Side chains at the interface of a ParB/Sulfiredoxin domain and a minibinder

The surface this binder covers takes in helices, short strands and loops of its target, a ParB/Sulfiredoxin domain-containing protein from Pseudomonadota. The 73-residue minibinder meets it with an N-terminal loop and its first and third helices. Every structure here is a model, and every verdict on binding comes from computation rather than measurement.

Target sequence: MQTIYTIHAPDSEKLEHVIAEMRERGAPTIRVVDCGDFFMALEGSHRVPAAAVLGITPTLVVLEQDDLVDADSLDWQDYLQAGQQYTAAELAGEVRGHGNCSYSFDKL

Starting binder: QRFRRRRYESAEEELREQRRRALEFLRVVYRAAAELSAEAADRIAELMRAVAEGGAPNFDFEIPLKVLRAARQ

Predicted complex (target, then binder):
Amino acid sequence: MQTIYTIHAPDSEKLEHVIAEMRERGAPTIRVVDCGDFFMALEGSHRVPAAAVLGITPTLVVLEQDDLVDADSLDWQDYLQAGQQYTAAELAGEVRGHGNCSYSFDKL
Amino acid sequence: QRFRRRRYESAEEELREQRRRALEFLRVVYRAAAELSAEAADRIAELMRAVAEGGAPNFDFEIPLKVLRAARQ
């Protein structure tokens, strides 16, 4: 079992739509930061729990800690300043500080 | 500075929001559990009642997912 943390709790209406799409399309691809014992998801606050509900293991794109990420490519409007770039490490730290949304999967 | 921070007006507001989010997630899991077994759905319904009655600050979303995984075995 490996654990993925997300920054947001899911909204149930959007989560149901994402689950329905995932039944058709299969495993999502999620950008993450490897934190040793777990992954911090930079995206997929709905796709990750939807995968967990369906018992589908996400495909992970593991970023390097120094990789730069455009704020505009993430669904973090509540936490990020538009137009700015953040390191993957900074974003993972933000997930860790706010995240109590975690989901476990078979070997990722 | 680099990050915006969301604050609740009070601890009571924060608890209400946490309970709402937990119950919303549990309803989604309940539907999935019901497709697997009545026993799994009943376990999720018990969790929903417990959260609704007492509220669990910092609800662990993994708890209902363990019910789904067990039902799939």

All swaps are in the binder. Each design is built on the best design so far and compared with it, and its swaps carry forward only if it takes that place.

What does R21Q/R27A, in the first helix, do to the starting binder?

Result: Predicted affinity rises, and both swaps carry forward. Binder Gln21 rests against target Ala9 as the arginine did, while position 27 makes no lasting contact either way. Elsewhere, binder Glu24 gains a hydrogen bond to the backbone of target Ser12, and binder Phe25 trades target Pro10 for Val53. These adjustments may help, but neither swap can be credited alone.

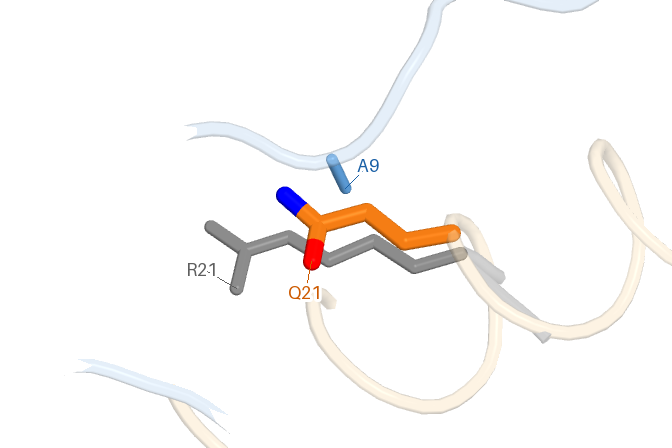
R21Q beside target Ala9, with the old side chain gray, the new one orange and the target's residues blue. Throughout, dashed lines are the polar contacts of just the one model drawn; the text follows the consensus of the predictions, so the two can differ.

How does the binder fare with A11P/P57S/L65V?

Result: Predicted affinity is higher, making this the best design so far. Binder positions 11 and 57 stay off the target. In the third helix, Leu65 touched target Ala52, Val53 and Tyr103, whereas the smaller valine reaches only Ala52. Binder Arg69 regains a hydrogen bond to the backbone of target Ser104. Less bulk may let the helix settle, though the swaps outside the interface could also contribute.

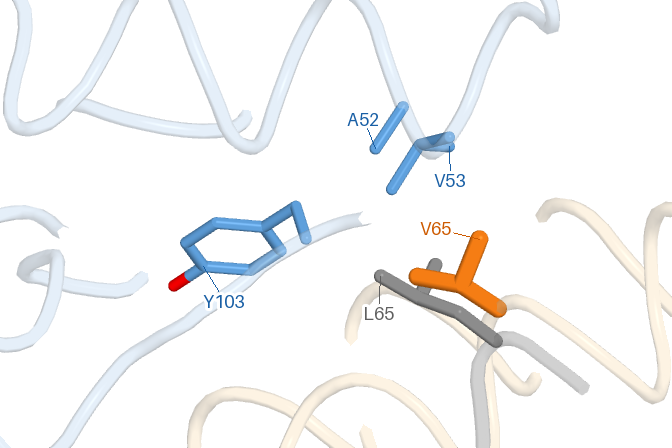
L65V with target Ala52, Val53 and Tyr103.

What follows from R4H/R31K/L68M?

Result: Predicted affinity holds about level, so the swaps are not kept. In the binder's N-terminal loop, His4 loses arginine's hydrogen bond to the backbone of target Gln77 but preserves the backbone pairing with target Tyr79. Binder Lys31 maintains the salt bridge to target Glu16, and binder Met68 covers target Val53 as leucine did. Each replacement appears to do the main job of its predecessor.

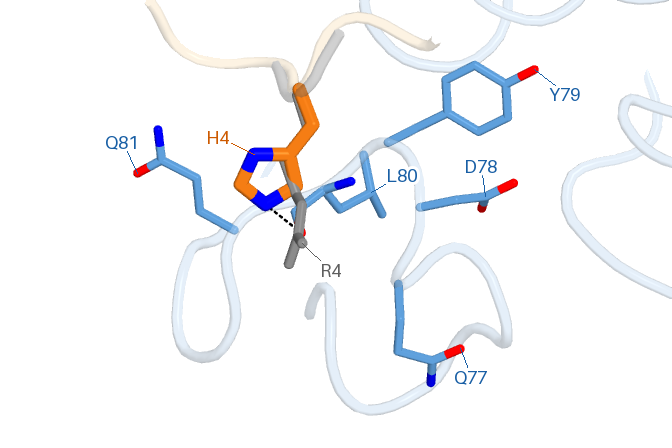
R4H beside the target loop from Gln77 to Gln81.

What is the effect of F3L/R31Q/E62K?

Result: Predicted affinity falls sharply, and the complex cannot be modelled reliably. Binder Phe3 had nestled among target Leu80, Tyr86, Glu90 and Glu94, binder Arg31 had paired with target Glu16, and binder Glu62 had lain against target Tyr103 and Ser104. Removing an aromatic ring and a salt bridge could be costly, but the new contacts are unknown.

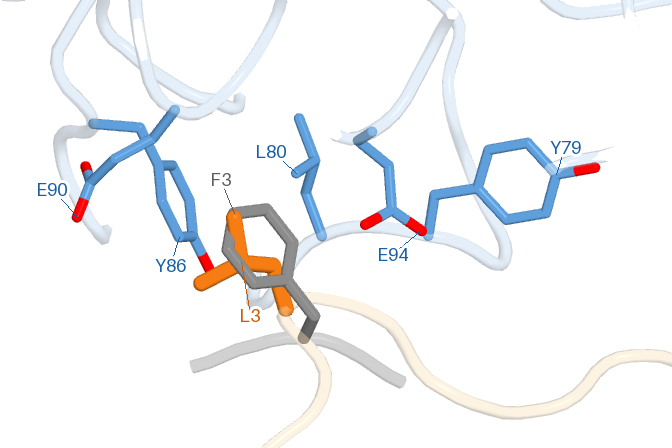
F3L with target Tyr79, Leu80, Tyr86, Glu90 and Glu94.

What happens when the first helix takes E24K/E35S?

Result: The pair is predicted to diminish binding. Binder Lys24 removes a like-charge encounter with target Asp11, but gives up glutamate's hydrogen bonding to target Ser12. Binder Ser35, short and neutral, loses the salt bridge to target Arg23. The lost polar contacts seem to outweigh any relief from repulsion.

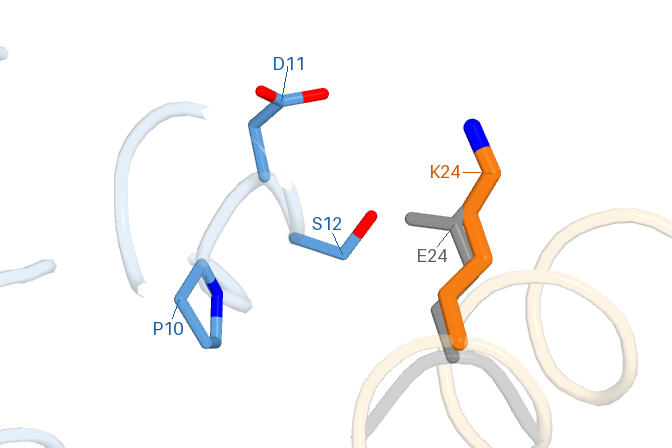
E24K near target Pro10, Asp11 and Ser12.

How does the third helix respond to E62D/V65T?

Result: There is little change in predicted affinity. Binder Asp62 stays against target Tyr103 and Ser104, adding hydrogen bonds to the Ser104 side chain and the Ser102 backbone. Binder Thr65, similar in shape to valine, still touches target Ala52. Meanwhile, binder Glu24 loses its bond to the backbone of target Ser12, so gains and losses may cancel.

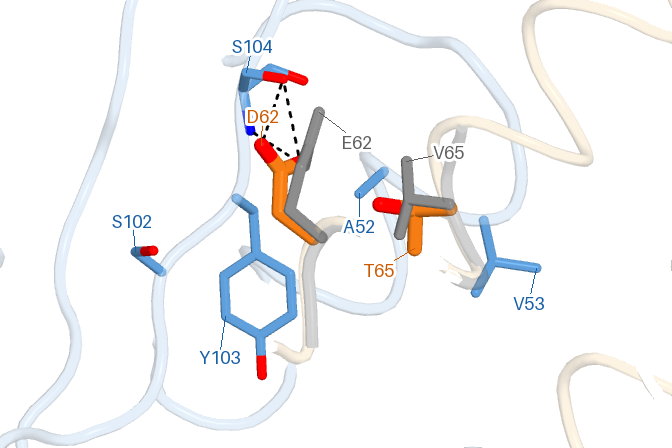
E62D/V65T with target Ala52, Val53, Ser102, Tyr103 and Ser104.

What comes of R4N/D60L?

Result: Predicted affinity is essentially unchanged. Binder Asn4 covers less of the target loop than arginine, but keeps the backbone pairing with Tyr79 and bonds to the backbone of Asp78. Binder position 60 remains out of contact, and binder Arg5 finds a salt bridge to target Glu94. Backbone pairing needs no long side chain, which may explain the tolerance.

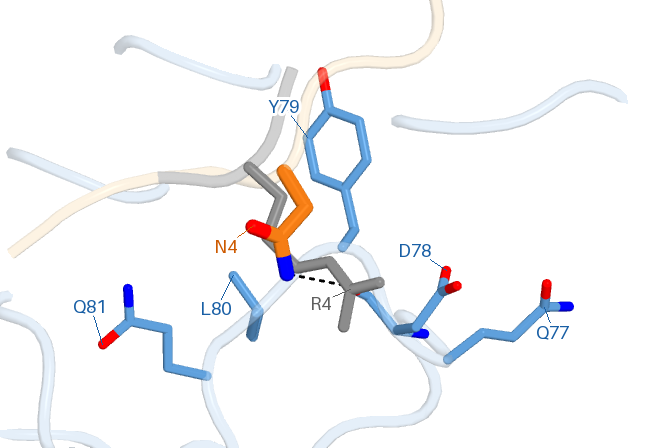
R4N alongside target residues Gln77 to Gln81.

Where does R5K/E62K leave the design?

Result: Predicted affinity stays about the same. Binder Arg5 only grazed target Asp78, and lysine makes no lasting contact. Binder Lys62 leaves target Ser104 but hydrogen-bonds to Ser102 and still lies against Tyr103. This uncharged stretch of strand apparently accepts either charge, suggesting that E62K was not the main trouble in F3L/R31Q/E62K.

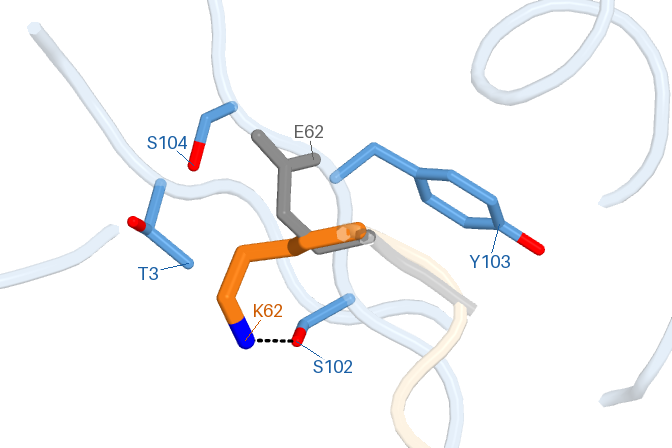
E62K with target Thr3, Ser102, Tyr103 and Ser104.

What does F61P/R72K do in the third helix?

Result: Predicted affinity is much lower. Binder Phe61 spanned target Ala9, Cys101 and Tyr103, while proline touches only Tyr103 and may also disturb the helix. Binder Lys72 still bonds to the backbone of target Val53, and now to that of Leu54, but loses arginine's packing against Leu54. The missing ring is a plausible cause, though it is not isolated.

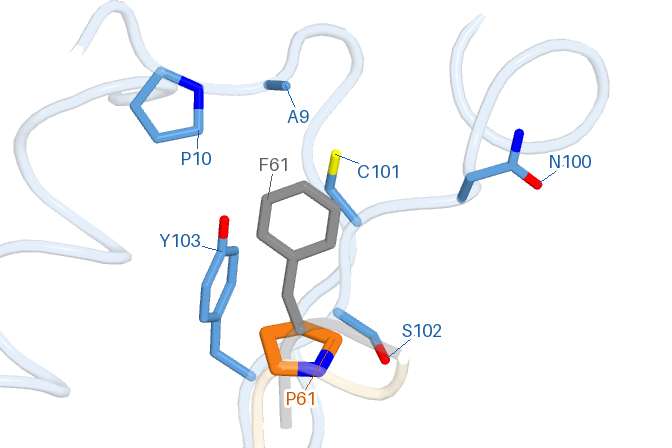
F61P among target Ala9, Pro10 and Asn100 to Tyr103.

How does E62H/L68H compare?

Result: Predicted affinity drops steeply. Binder His62 touches target Ser104 but loses the hydrogen bond there and the contact with Tyr103. Binder His68 exchanges leucine's nonpolar contact with target Val53 for hydrogen bonds to the nearby backbone. Binder Val65 also leaves target Ala52, and binder Arg69 releases target Ser104. The new polar contacts seem a poor substitute for the helix's earlier fit.

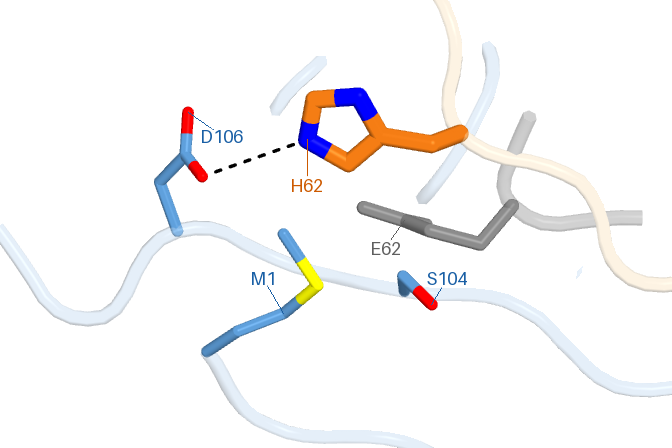
E62H near target Met1, Ser104 and Asp106, with the old binder overlaid on the new pose.

What does F3H/E62I bring?

Result: These swaps are predicted to diminish binding. The binder shifts, and its more polar His3 holds none of phenylalanine's contacts. Binder Arg2 also lets go of target Gln85 and Tyr86. Binder Ile62 lies against target Thr3, Ser102 and Ser104, so that region stays engaged. The pattern suggests that Phe3 helps anchor the N-terminal loop.

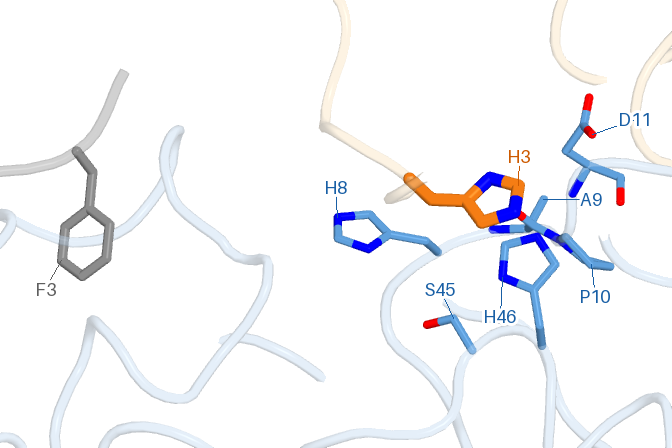
F3H with target His8 to Asp11, Ser45 and His46, the old binder being overlaid on the new pose.

How does the design fare with E35D/P64D/R72K?

Result: Predicted affinity is far lower, with no trustworthy placement of the binder. A shorter acid at binder position 35 might struggle to reach target Arg23, and lysine may not reproduce binder Arg72's fit at target Val53 and Leu54. Binder Pro64 had no lasting target contact, but replacing it could alter the third helix. These explanations remain conjecture.

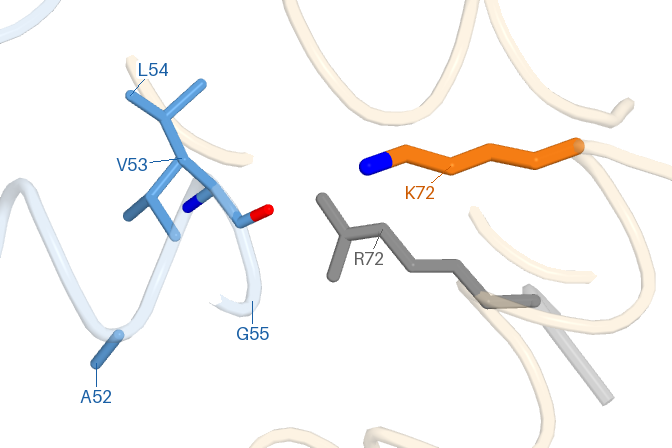
R72K beside target Ala52 to Gly55, with the variant overlaid on the earlier design's pose.

What happens with R4V/R72F?

Result: Predicted affinity falls. Binder Val4 preserves the backbone pairing with target Tyr79, although it covers less of that loop. Binder Phe72 cannot donate arginine's hydrogen bond to the backbone of target Val53, and it loses Leu54 too. Since position 4 has accepted other residues, position 72 is the likelier source of the loss.

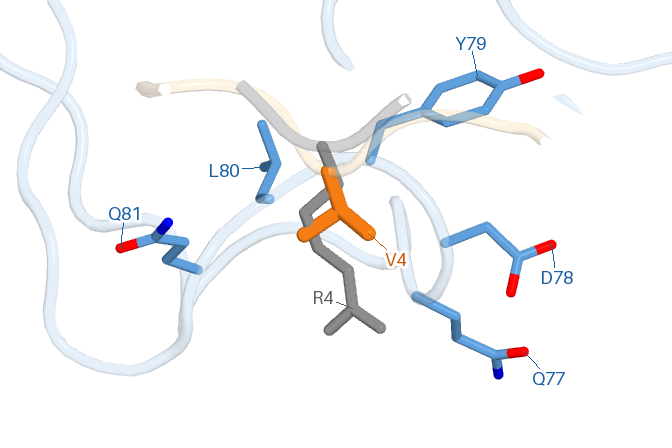
R4V next to target residues Gln77 to Gln81.

What is the outcome of R4N/F59L/F61L?

Result: A large fall in affinity is predicted. Binder Asn4, tolerated earlier, again pairs with target Tyr79. Binder Phe59 only brushed target Asn100, and leucine there stays clear. Binder Leu61 retains target Cys101 and Tyr103 but misses Ala9, while binder Glu62 loses its bond to the backbone of target Ser104. One or both phenylalanines probably matter, perhaps also for the binder's own fold.

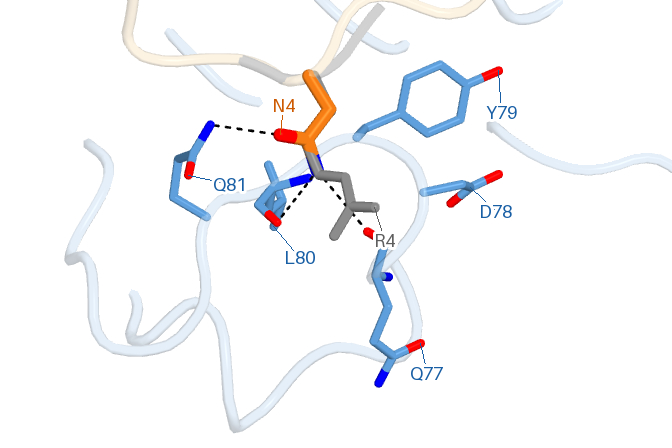
R4N with the target loop spanning Gln77 to Gln81.

What does R31N/R69H do?

Result: The pair is predicted to diminish binding greatly. Binder Asn31 offers target Glu16 a neutral hydrogen bond in place of a salt bridge. Binder His69 does not reach the backbone of target Ser104 as arginine did, and binder Glu62 loses its bond there too. Both helices give up a long, positive side chain, and either loss could matter.

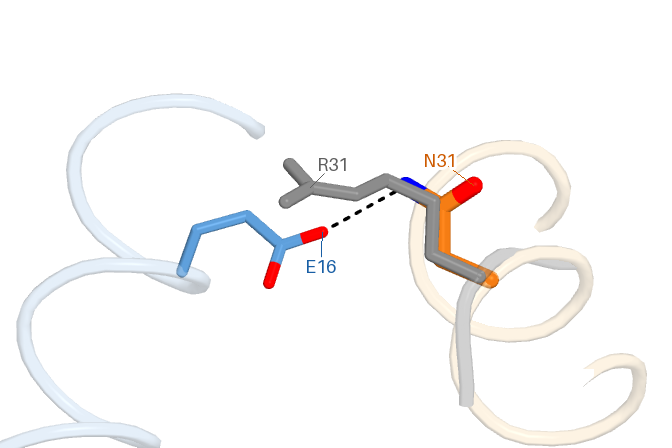
R31N opposite target Glu16.

How does the N-terminal loop take R5K/R7K?

Result: Predicted affinity scarcely moves. Binder Lys5 skims target Asp78 much as arginine did. Binder Lys7 forms a salt bridge to Asp78, where Arg7 had no lasting contact. A charge pair on a flexible loop may gain little over contact with water.

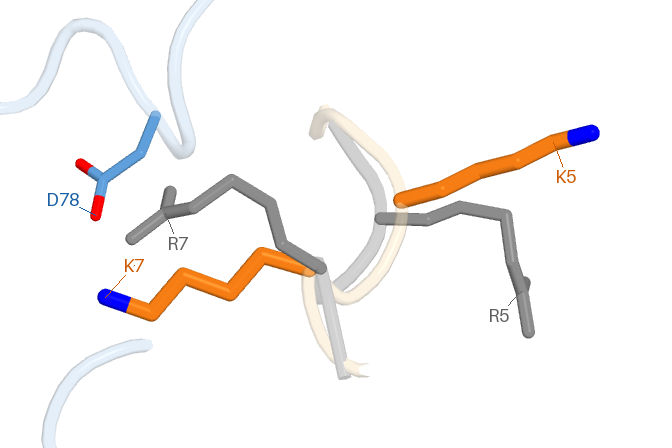
R5K/R7K near target Asp78.

What follows from E35P/E62L?

Result: Predicted affinity falls a long way. Binder Pro35 loses the salt bridge to target Arg23 and, lacking a backbone NH, may distort the first helix. Binder Leu62 lies along target Ser102 to Ser104 without glutamate's hydrogen bond. A new salt bridge from binder Arg69 to target Asp106 evidently does not make up the difference.

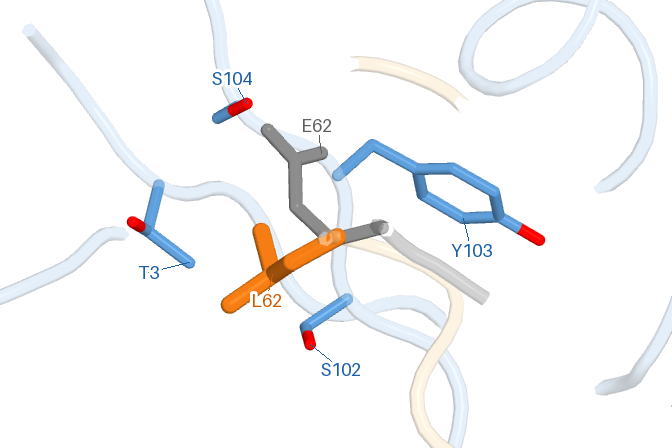
E62L with target Thr3, Ser102, Tyr103 and Ser104.

How does R4Q/E62N/R72Q fare?

Result: Predicted affinity is lower. Binder Gln4 keeps the backbone pairing with target Tyr79, and binder Asn62 still hydrogen-bonds to target Ser104. Binder Gln72, however, loses target Val53 and Leu54, and binder Arg69 turns from target Ser104 toward the backbone of Ala52 and Val53. This again points to Arg72, without isolating it.

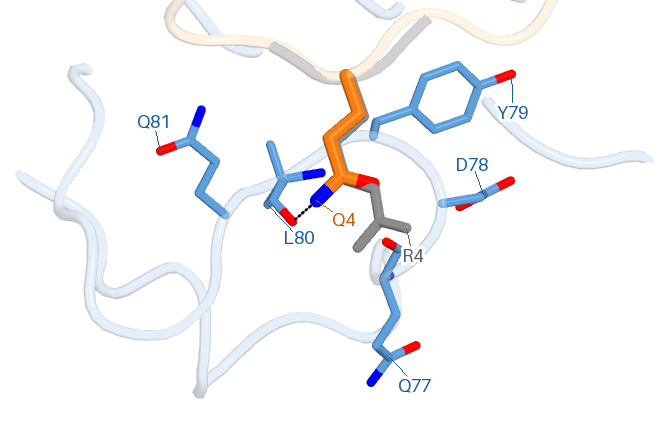
R4Q beside target residues Gln77 to Gln81.

The best design overall carries A11P/R21Q/R27A/P57S/L65V. Its predicted affinity is higher than the starting binder's, and its interface is modelled with confidence.

Final binder: QRFRRRRYESPEEELREQRRQALEFLAVVYRAAAELSAEAADRIAELMRAVAEGGASNFDFEIPVKVLRAARQ

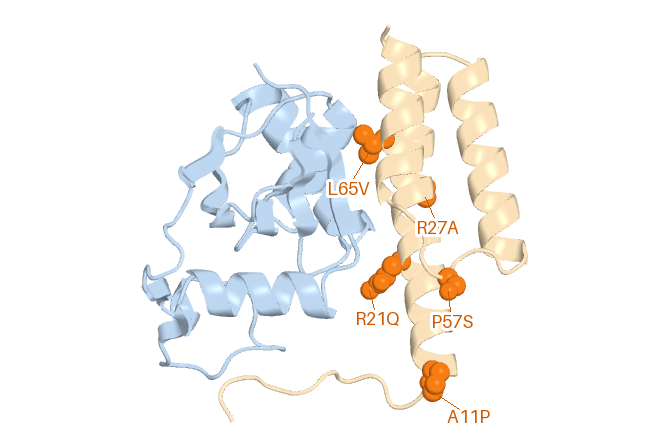
The whole final complex, with the target pale blue, the binder pale orange and the side chains that differ from the start as orange spheres.

What does this target want from a binder? Since the swaps came in groups, the preferences are inferred. The predictions favor phenylalanine at binder position 3, against target Leu80 and Tyr86, and at position 61, across target Ala9, Cys101 and Tyr103. Binder Arg2, Phe25 and Val28 also line the interface but were never varied.

In the first helix, the predictions favor a positive residue at 31 facing target Glu16, glutamate at 35 facing target Arg23, and glutamate at 24 bonding to target Ser12. In the third, they favor valine or threonine at 65, leucine or methionine at 68, and arginines at 69 and 72 that reach the target's backbone.

There is more freedom at binder position 4, which keeps its backbone pairing with target Tyr79 through varied side chains, and at 62, which accepts glutamate, aspartate or lysine. The predictions argue against shrinking the aromatic anchors, breaking the first helix's salt bridges, replacing Arg72, or putting proline at 35 or 61.